# Shaping an antibody interface against cold shock-like protein CspA

Target, CspA: MNGTVKWFNKKKGYGFIEPEDGGKDVFVHITAVEKSGLGILNEGQKITFSTETKDGKTSACDLKPI

Starting antibody Fv: VH: QVQLQESGPGLVKPSETLSLTCTVSGGSIEDSRYIWGWIRQPPGKGLEWIGSILYIGVAFYNPSLKSRVTISVDTSKNQFSLKMNSMTAADTAVYYCARIDPDIARDVKNPDSEVFAYWGQGTLVTVSS VL: QSALTQPPSVSGAPGQRVAISCTGSSANISDDNGVHWYQQLPRTAPKLLIYGNNKRHSGVPDRFSGSQSGTSASLVITGLQPEDEADYFCQSEDDDDTSIVFGTGTKVTVL

In silico complex, binder last:
Amino acid sequence: MNGTVKWFNKKKGYGFIEPEDGGKDVFVHITAVEKSGLGILNEGQKITFSTETKDGKTSACDLKPI
Amino acid sequence: QVQLQESGPGLVKPSETLSLTCTVSGGSIEDSRYIWGWIRQPPGKGLEWIGSILYIGVAFYNPSLKSRVTISVDTSKNQFSLKMNSMTAADTAVYYCARIDPDIARDVKNPDSEVFAYWGQGTLVTVSS
Amino acid sequence: QSALTQPPSVSGAPGQRVAISCTGSSANISDDNGVHWYQQLPRTAPKLLIYGNNKRHSGVPDRFSGSQSGTSASLVITGLQPEDEADYFCQSEDDDDTSIVFGTGTKVTVL
Repeated sequence: MNGTVKWFNKKKGYGFIEPEDGGKDVFVHITAVEKSGLGILNEGQKITFSTETKDGKTSACDLKPI
Repeated sequence: QVQLQESGPGLVKPSETLSLTCTVSGGSIEDSRYIWGWIRQPPGKGLEWIGSILYIGVAFYNPSLKSRVTISVDTSKNQFSLKMNSMTAADTAVYYCARIDPDIARDVKNPDSEVFAYWGQGTLVTVSS
Repeated sequence: QSALTQPPSVSGAPGQRVAISCTGSSANISDDNGVHWYQQLPRTAPKLLIYGNNKRHSGVPDRFSGSQSGTSASLVITGLQPEDEADYFCQSEDDDDTSIVFGTGTKVTVL
């Protein structure tokens, strides 16, 4: 999926990605960012990502810069 | 315009659990732009942050209170709640719910700053036998 | 975690200038860690006044201003008015544990 980082709190290590397709914003945690080989995310950054769902909660994973 | 209203008991016995609810009107709690917080103020004293929560249920707590505090969200009711265990007289305070607006900080040097832009009226909770 | 330090009270006559200091550790106040200010009128909830050290929130008169240098921040009220009699709190974040920290509060008295 393609999206844009809506905001990311660098100190607390979380934020949201706005999907390009107009779906609900997707939560992203710094651990998924680090597992993807990235350091941090910045507001407005274009990114590709997958989603994973645990206990009914969806979060971003497999992040790659565009 | 968004409004926040605290509700819950005004009197709690020592060692019991406080439960408070903040009802949000004039806007949706299910909004990734905002963070929802609880702050307290003992009578005649300063403000203490208790914790904050995202609408998806991810919460952050004051380290000094974390062991006895739980914050939760019910998006179907447009509400978020505070549960605080093992209440003592030192926990007597006015409890406020508030909305943190990260967008306000967007134009400042520290865009991650958390600013409490909207506050409820507050509710006094007294811990007494 | 730890409170930011403010003077307990300051006072001034109408039309005068008062300043309120807010001091913390380098983890609480730094060039990368902004300070926010709240006004609390008697028996009311706090109201956002200044954010990001020096930005006025909507509807705040320009006689309120803020600044930050080193581990200190300051709120200045010029042209002091009777309605400015209130408690004032600073707020920042702790860089180490990301907790939100408020100042000890300052009562402004208009003489």

The site centred on the target's aromatic strand residues W7, Y14, F16 and F27, bordered by K6, N9, K10, K11, K12, K24, D25, E43 and K57. Numbering runs sequentially along each chain, not by an antibody scheme. Nothing here was measured; every structure and effect was predicted.

## CDR-H1, CDR-H2 and the aromatic patch

The binder bearing heavy-chain L54Y+F60Y was predicted to engage CspA far less tightly than the starting design. L54 had rested against target Y14, F16 and F27, and F60 against Y14. The variant could not be placed reliably, so crowding by the tyrosines was only a guess.

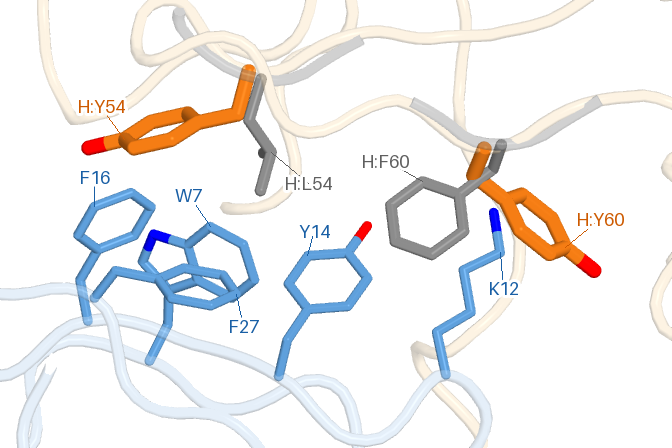
Heavy-chain L54Y+F60Y laid onto the earlier pose by target W7, Y14, F16 and F27, with old side chains gray, new ones orange and target residues blue. Each close-up shows one of several predicted models, with close polar atoms joined by dashes; only those that persist from model to model count as bonds in the text.

Scoring heavy-chain S32R+G57R suggested poorer predicted binding. The small S32 had hydrogen-bonded to target K6, D25 and, through backbone, W7, while G57 had grazed K57. The pose shifted: R32 paired with target E52 and R57 found no lasting partner. The original site may have had trouble accommodating the long arginines.

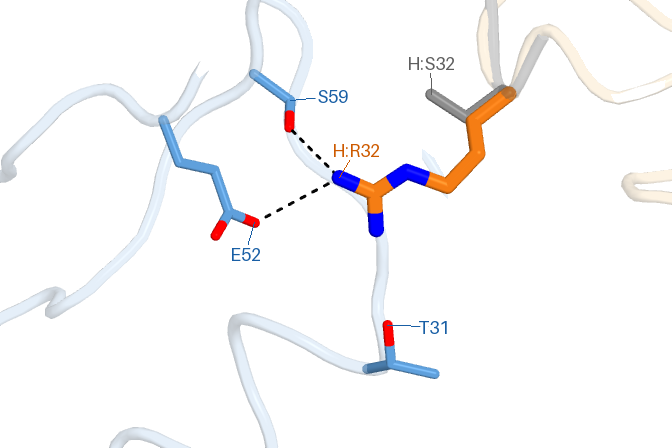
Heavy-chain S32R near target T31, E52 and S59, with the old binder laid onto the new pose.

Relative to the starting design, heavy-chain Y55F+G57F was predicted to bind worse. F55 still met target F16, and F57 reached F27 and K57, but heavy-chain I56 lost its contact with F16. The added ring may have disturbed its neighbour's fit.

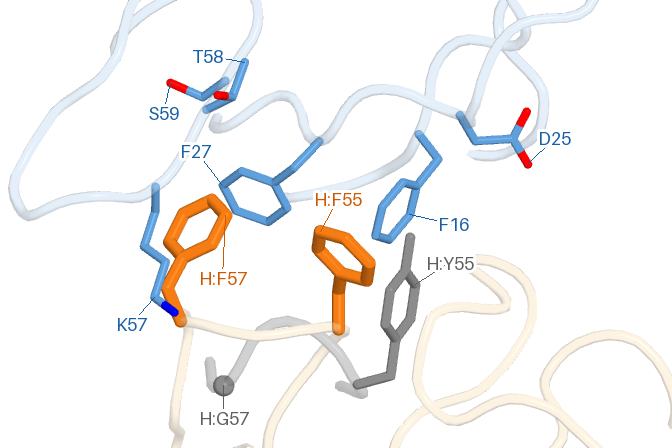
Heavy-chain Y55F+G57F near target F16, F27 and K57.

Carrying heavy-chain I35V+I56R, the binder was expected to bind worse. I35 had only brushed target W7 and Y14, and I56 had lain against F16 and F27. In an altered pose, V35 met Y14 and R56 met T31. A charged side chain plausibly suited the two phenylalanines poorly, though neither mutation was tested alone.

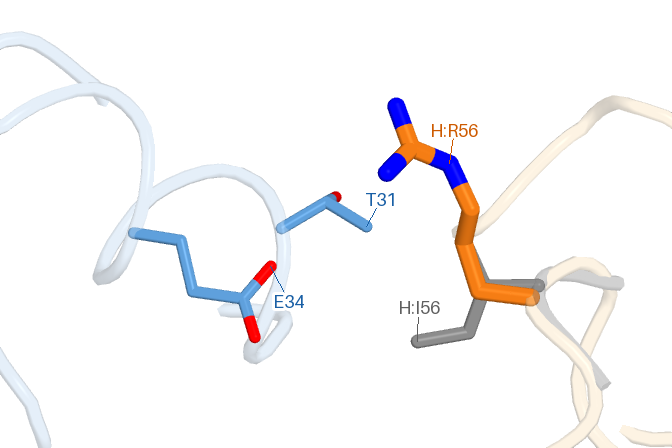
Heavy-chain I56R near target T31 and E34, with the old binder laid onto the new pose.

## Lysines at the rim

The binder bearing heavy-chain R33K was modelled to engage CspA about as tightly as the starting design. R33 had sat near the like charge of target K6; K33, also positive, only skimmed K6 and W7.

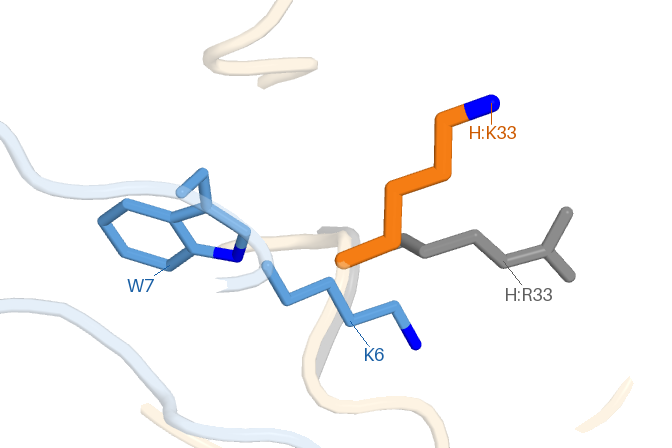
Heavy-chain R33K beside target K6 and W7.

Scoring light-chain N33T suggested essentially unchanged computed binding. A hydrogen bond to target K11 gave way to a glancing contact, implying that this bond contributed little. The starting design remained the best design so far.

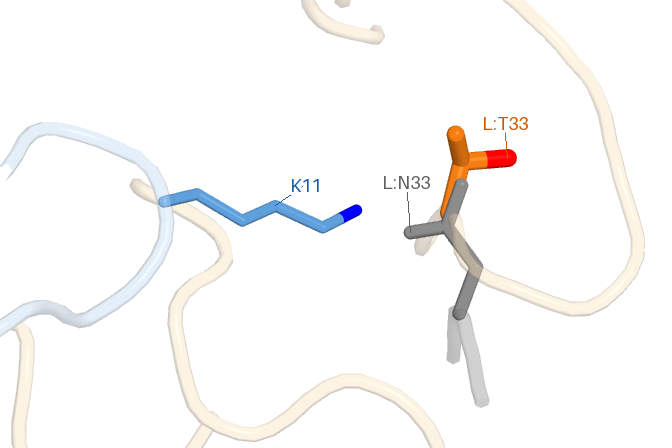
Light-chain N33T beside target K11.

## Around the target's aromatic rings

Relative to the starting design, heavy-chain P102V was computed to bind better. The proline had made no persistent contact, whereas the valine settled against target W7. Covering that ring with a nonpolar side chain likely explained the gain, which came despite losing the hydrogen bond from light-chain N33 to K11. P102V was carried forward.

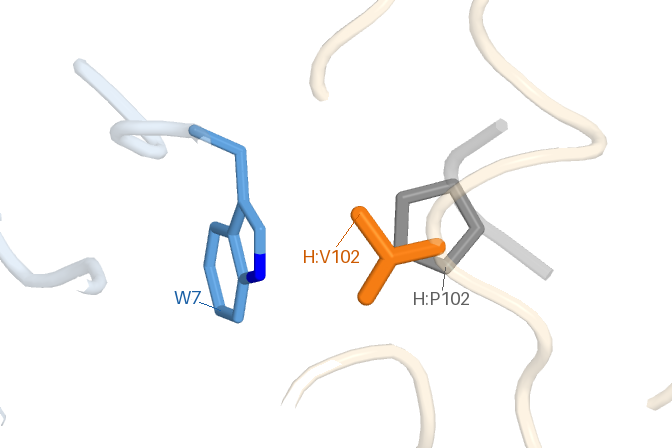
Heavy-chain P102V beside target W7.

Carrying heavy-chain I56F, the binder was predicted to bind worse than the best design so far. Isoleucine had spanned target F16 and F27. Phenylalanine kept F27, reached K57 and T58, and made a backbone hydrogen bond with K57, but left F16. The new contacts apparently did not repay that loss.

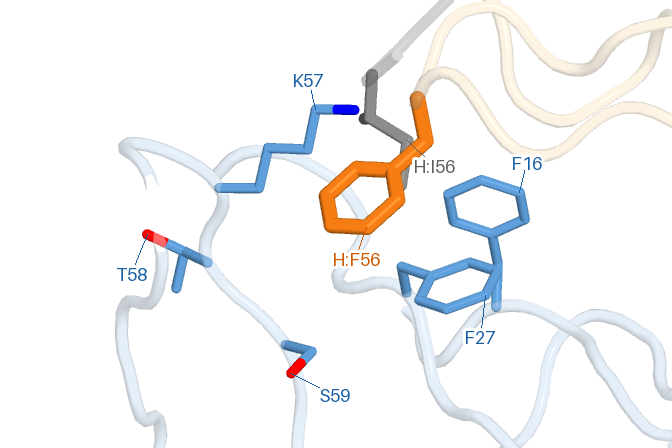
Heavy-chain I56F near target F16, F27, K57 and T58.

The binder bearing heavy-chain I35E+Y55R was expected to engage CspA far less tightly than the best design so far. I35 had lightly touched target Y14, and Y55 had leaned on F16. No dependable pose emerged; putting charges beside these rings may have been costly.

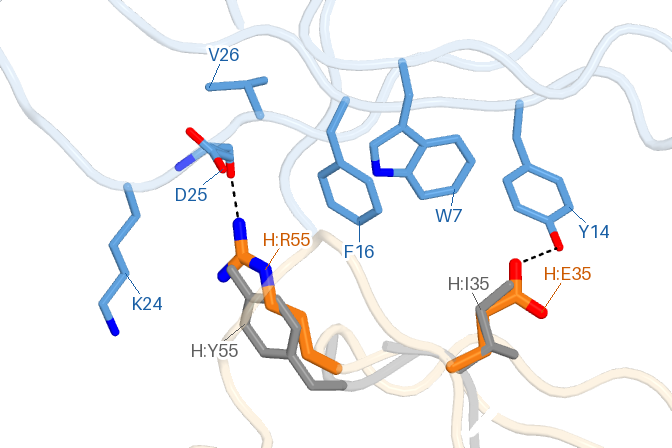
Heavy-chain I35E+Y55R near target W7, Y14, F16 and D25.

## CDR-H3 and its neighbours

Scoring heavy-chain V108T suggested better predicted binding. Neither side chain held a steady contact with the target. Light-chain N33 regained its hydrogen bond to K11, but that bond had seemed unimportant, so the contacts left the gain unexplained. V108T joined P102V in the best design so far.

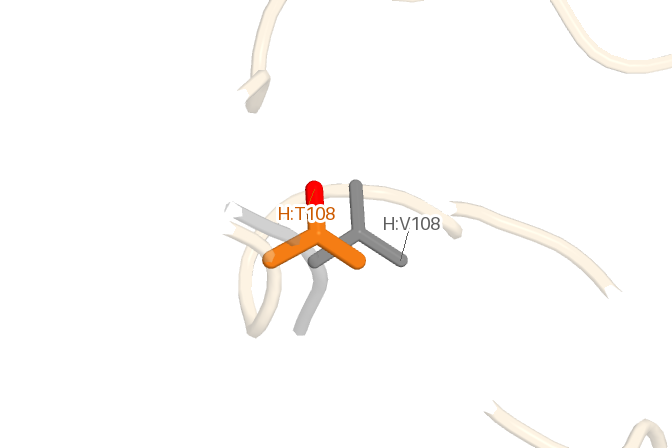
Heavy-chain V108T, with no target residue near enough to draw.

Relative to that design, heavy-chain E114R + light-chain T98W was predicted to bind far worse. E114 had formed a salt bridge with target K12 and a hydrogen bond with Y14; R114 instead faced K12 with a like charge. W98 lay against K11 and K12 but lacked the threonine's backbone hydrogen bond to K12. Backbone hydrogen bonds from heavy-chain D112 and light-chain D32 to the target's N9–K11 stretch also vanished. Repulsion was a likely contributor.

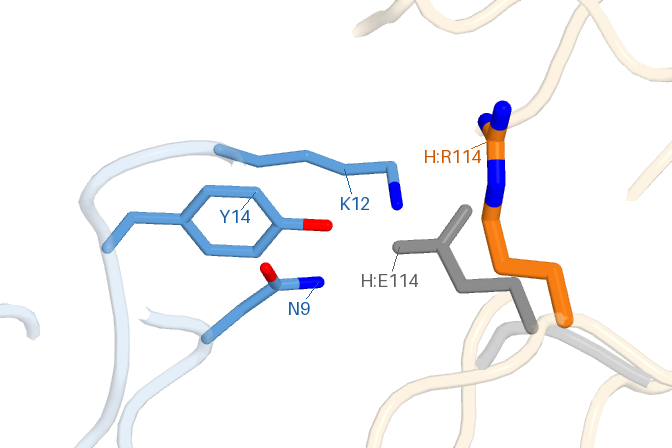
Heavy-chain E114R near target N9, K12 and Y14.

Carrying heavy-chain I35F, the binder was computed to bind far worse than the best design so far. A faint touch on target Y14 became fuller contact with W7 and Y14. However, heavy-chain D112 lost its backbone hydrogen bonds with N9 and K10, and E114 stopped nestling against K12. The larger ring may have pushed CDR-H3 out of position.

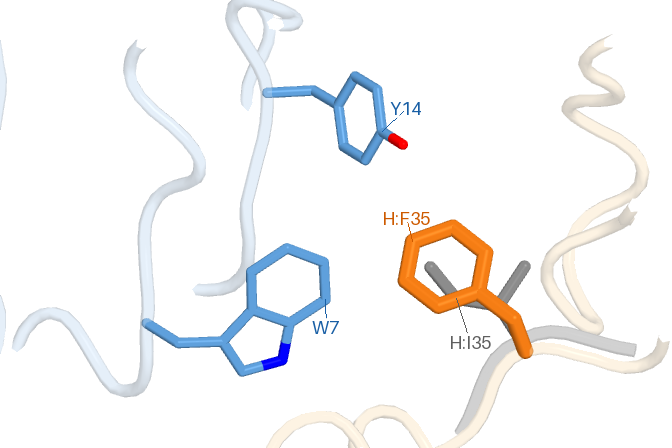
Heavy-chain I35F beside target W7 and Y14.

The binder bearing heavy-chain R106Y was predicted to engage CspA less tightly than the best design so far. Tyrosine touched target W7 and E43 and hydrogen-bonded to the F8 backbone, but gave up arginine's salt bridge with E43. Other contacts shifted around K6, K11 and K12. The positive charge seemed worth more than the added surface.

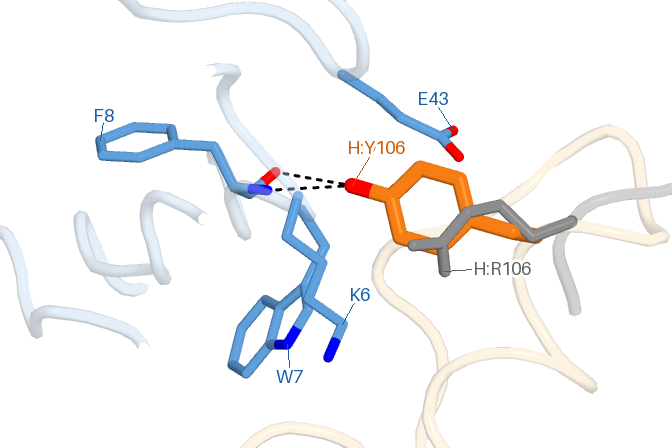
Heavy-chain R106Y near target W7, F8 and E43.

Scoring heavy-chain R106G suggested poorer modelled binding. Glycine left target E43 without its salt bridge, and heavy-chain D112 again lost its backbone hydrogen bonds with N9 and K10. New light-chain contacts with K11 apparently could not compensate.

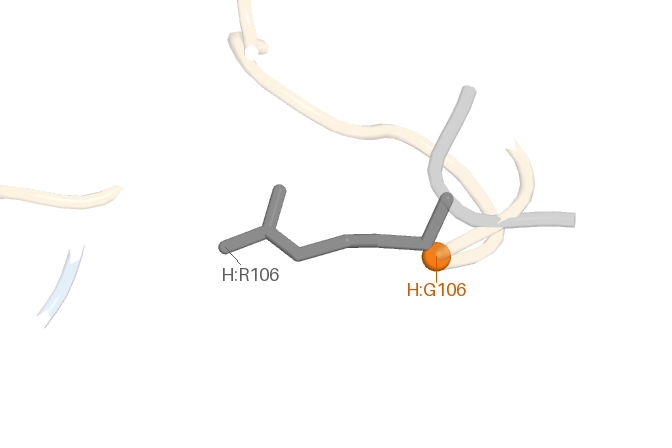
Heavy-chain R106G, with the old binder laid onto the new pose and no target residue near enough to draw.

Relative to the best design so far, heavy-chain R106D+E114R was predicted to bind far worse. Both charges were reversed, removing the salt bridges with target E43 and K12. D106 found no regular partner, R114 sat near the positive K12, and light-chain D95 lost its salt bridge with K11. This was consistent with a need to match charges locally.

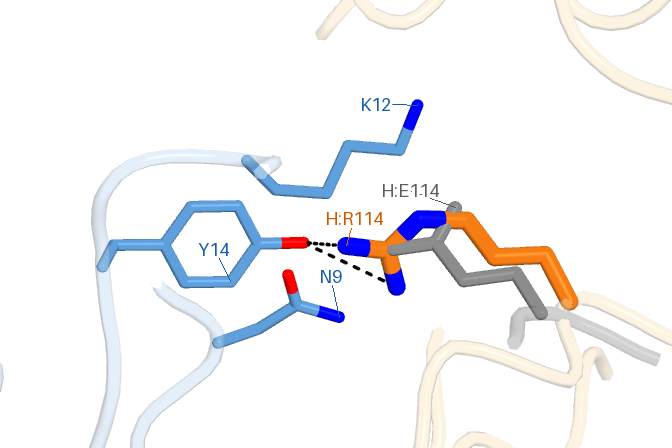
Heavy-chain E114R near target N9, K12 and Y14.

## Heavy-chain contacts across the site

Carrying heavy-chain F60D+R106K, the binder was expected to bind better than the best design so far. F60 had simply rested on target Y14. D60 hydrogen-bonded to Y14, which heavy-chain E114 no longer did, and formed a salt bridge with K12. K106 preserved the pairing with E43. The added acid was a plausible source of the gain, but neither mutation was isolated. Both were carried forward.

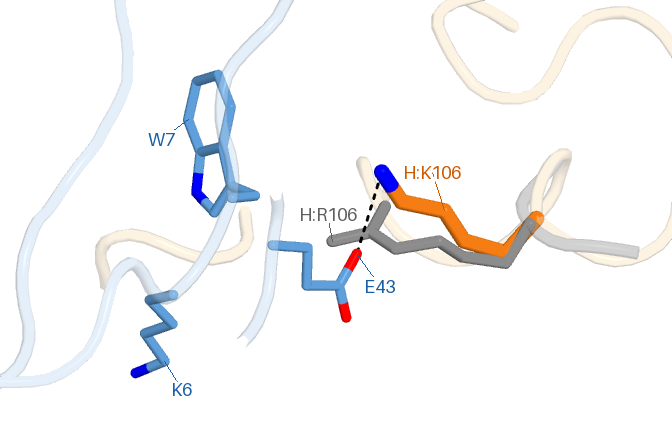
Heavy-chain R106K near target K6, W7 and E43.

The binder bearing heavy-chain S32A+L54T was modelled to engage CspA less tightly than the best design so far. Alanine retained the backbone hydrogen bond with target W7 but, lacking a hydroxyl, lost those with K6 and D25. L54 had by then touched W7, Y14, F16 and F27; the shorter threonine reached only F16. Either loss could have been responsible.

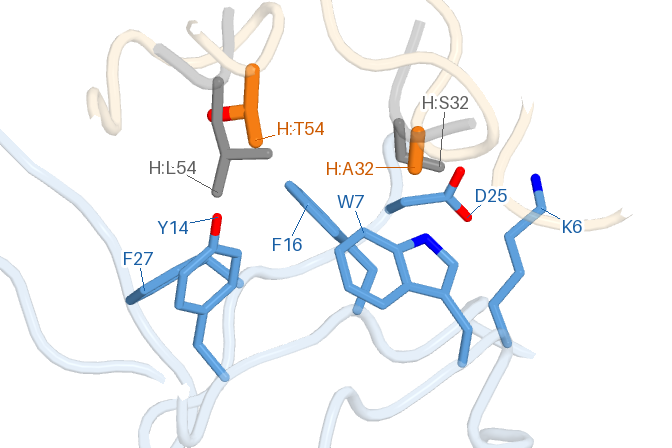
Heavy-chain S32A+L54T near target K6, W7, Y14, F16, D25 and F27.

## What CspA wants from a binder

The best design overall carried heavy-chain F60D+P102V+R106K+V108T. It was predicted to bind far better than the start, with a confidently modelled interface.

Final design: VH: QVQLQESGPGLVKPSETLSLTCTVSGGSIEDSRYIWGWIRQPPGKGLEWIGSILYIGVADYNPSLKSRVTISVDTSKNQFSLKMNSMTAADTAVYYCARIDVDIAKDTKNPDSEVFAYWGQGTLVTVSS VL: QSALTQPPSVSGAPGQRVAISCTGSSANISDDNGVHWYQQLPRTAPKLLIYGNNKRHSGVPDRFSGSQSGTSASLVITGLQPEDEADYFCQSEDDDDTSIVFGTGTKVTVL

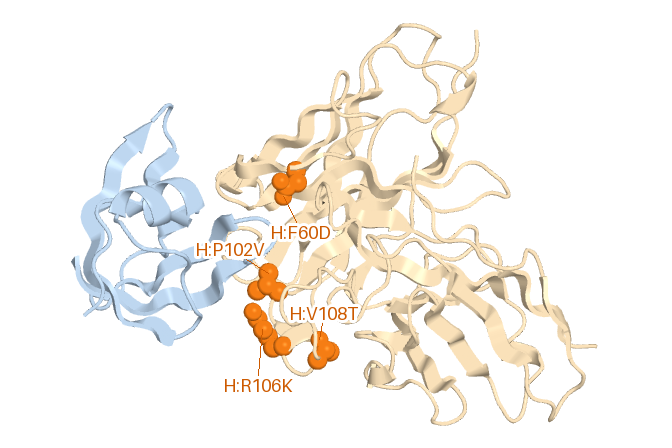
The final complex, with the target pale blue, the binder pale orange and side chains that differ from the start as orange spheres.

The predictions favored covering the target's aromatic patch with well-fitted hydrophobic side chains: heavy-chain L54 across the rings, Y55 on F16, I56 on F16 and F27, V58 on F27, and V102 on W7. At the edge, they favored keeping the small heavy-chain S32, whose hydroxyl could bond to target K6 and D25.

Around the rim, they favored complementary charges: a basic residue at heavy-chain 106 for target E43, and acids at heavy-chain 60 and 114 for K12, although the evidence for the acids came from paired mutations. Heavy-chain D112 held the target's N9–K10 segment, and E30 paired with K24. Threonine was preferred to valine at heavy-chain 108 without a clear reason, while heavy-chain R33K and light-chain N33T made little difference.

The predictions argued against phenylalanine at heavy-chain 35 or 56 and against removing the positive charge at 106. Less certainly, they also argued against charged replacements at heavy-chain 35, 55 and 56, and against a positive charge facing target K12.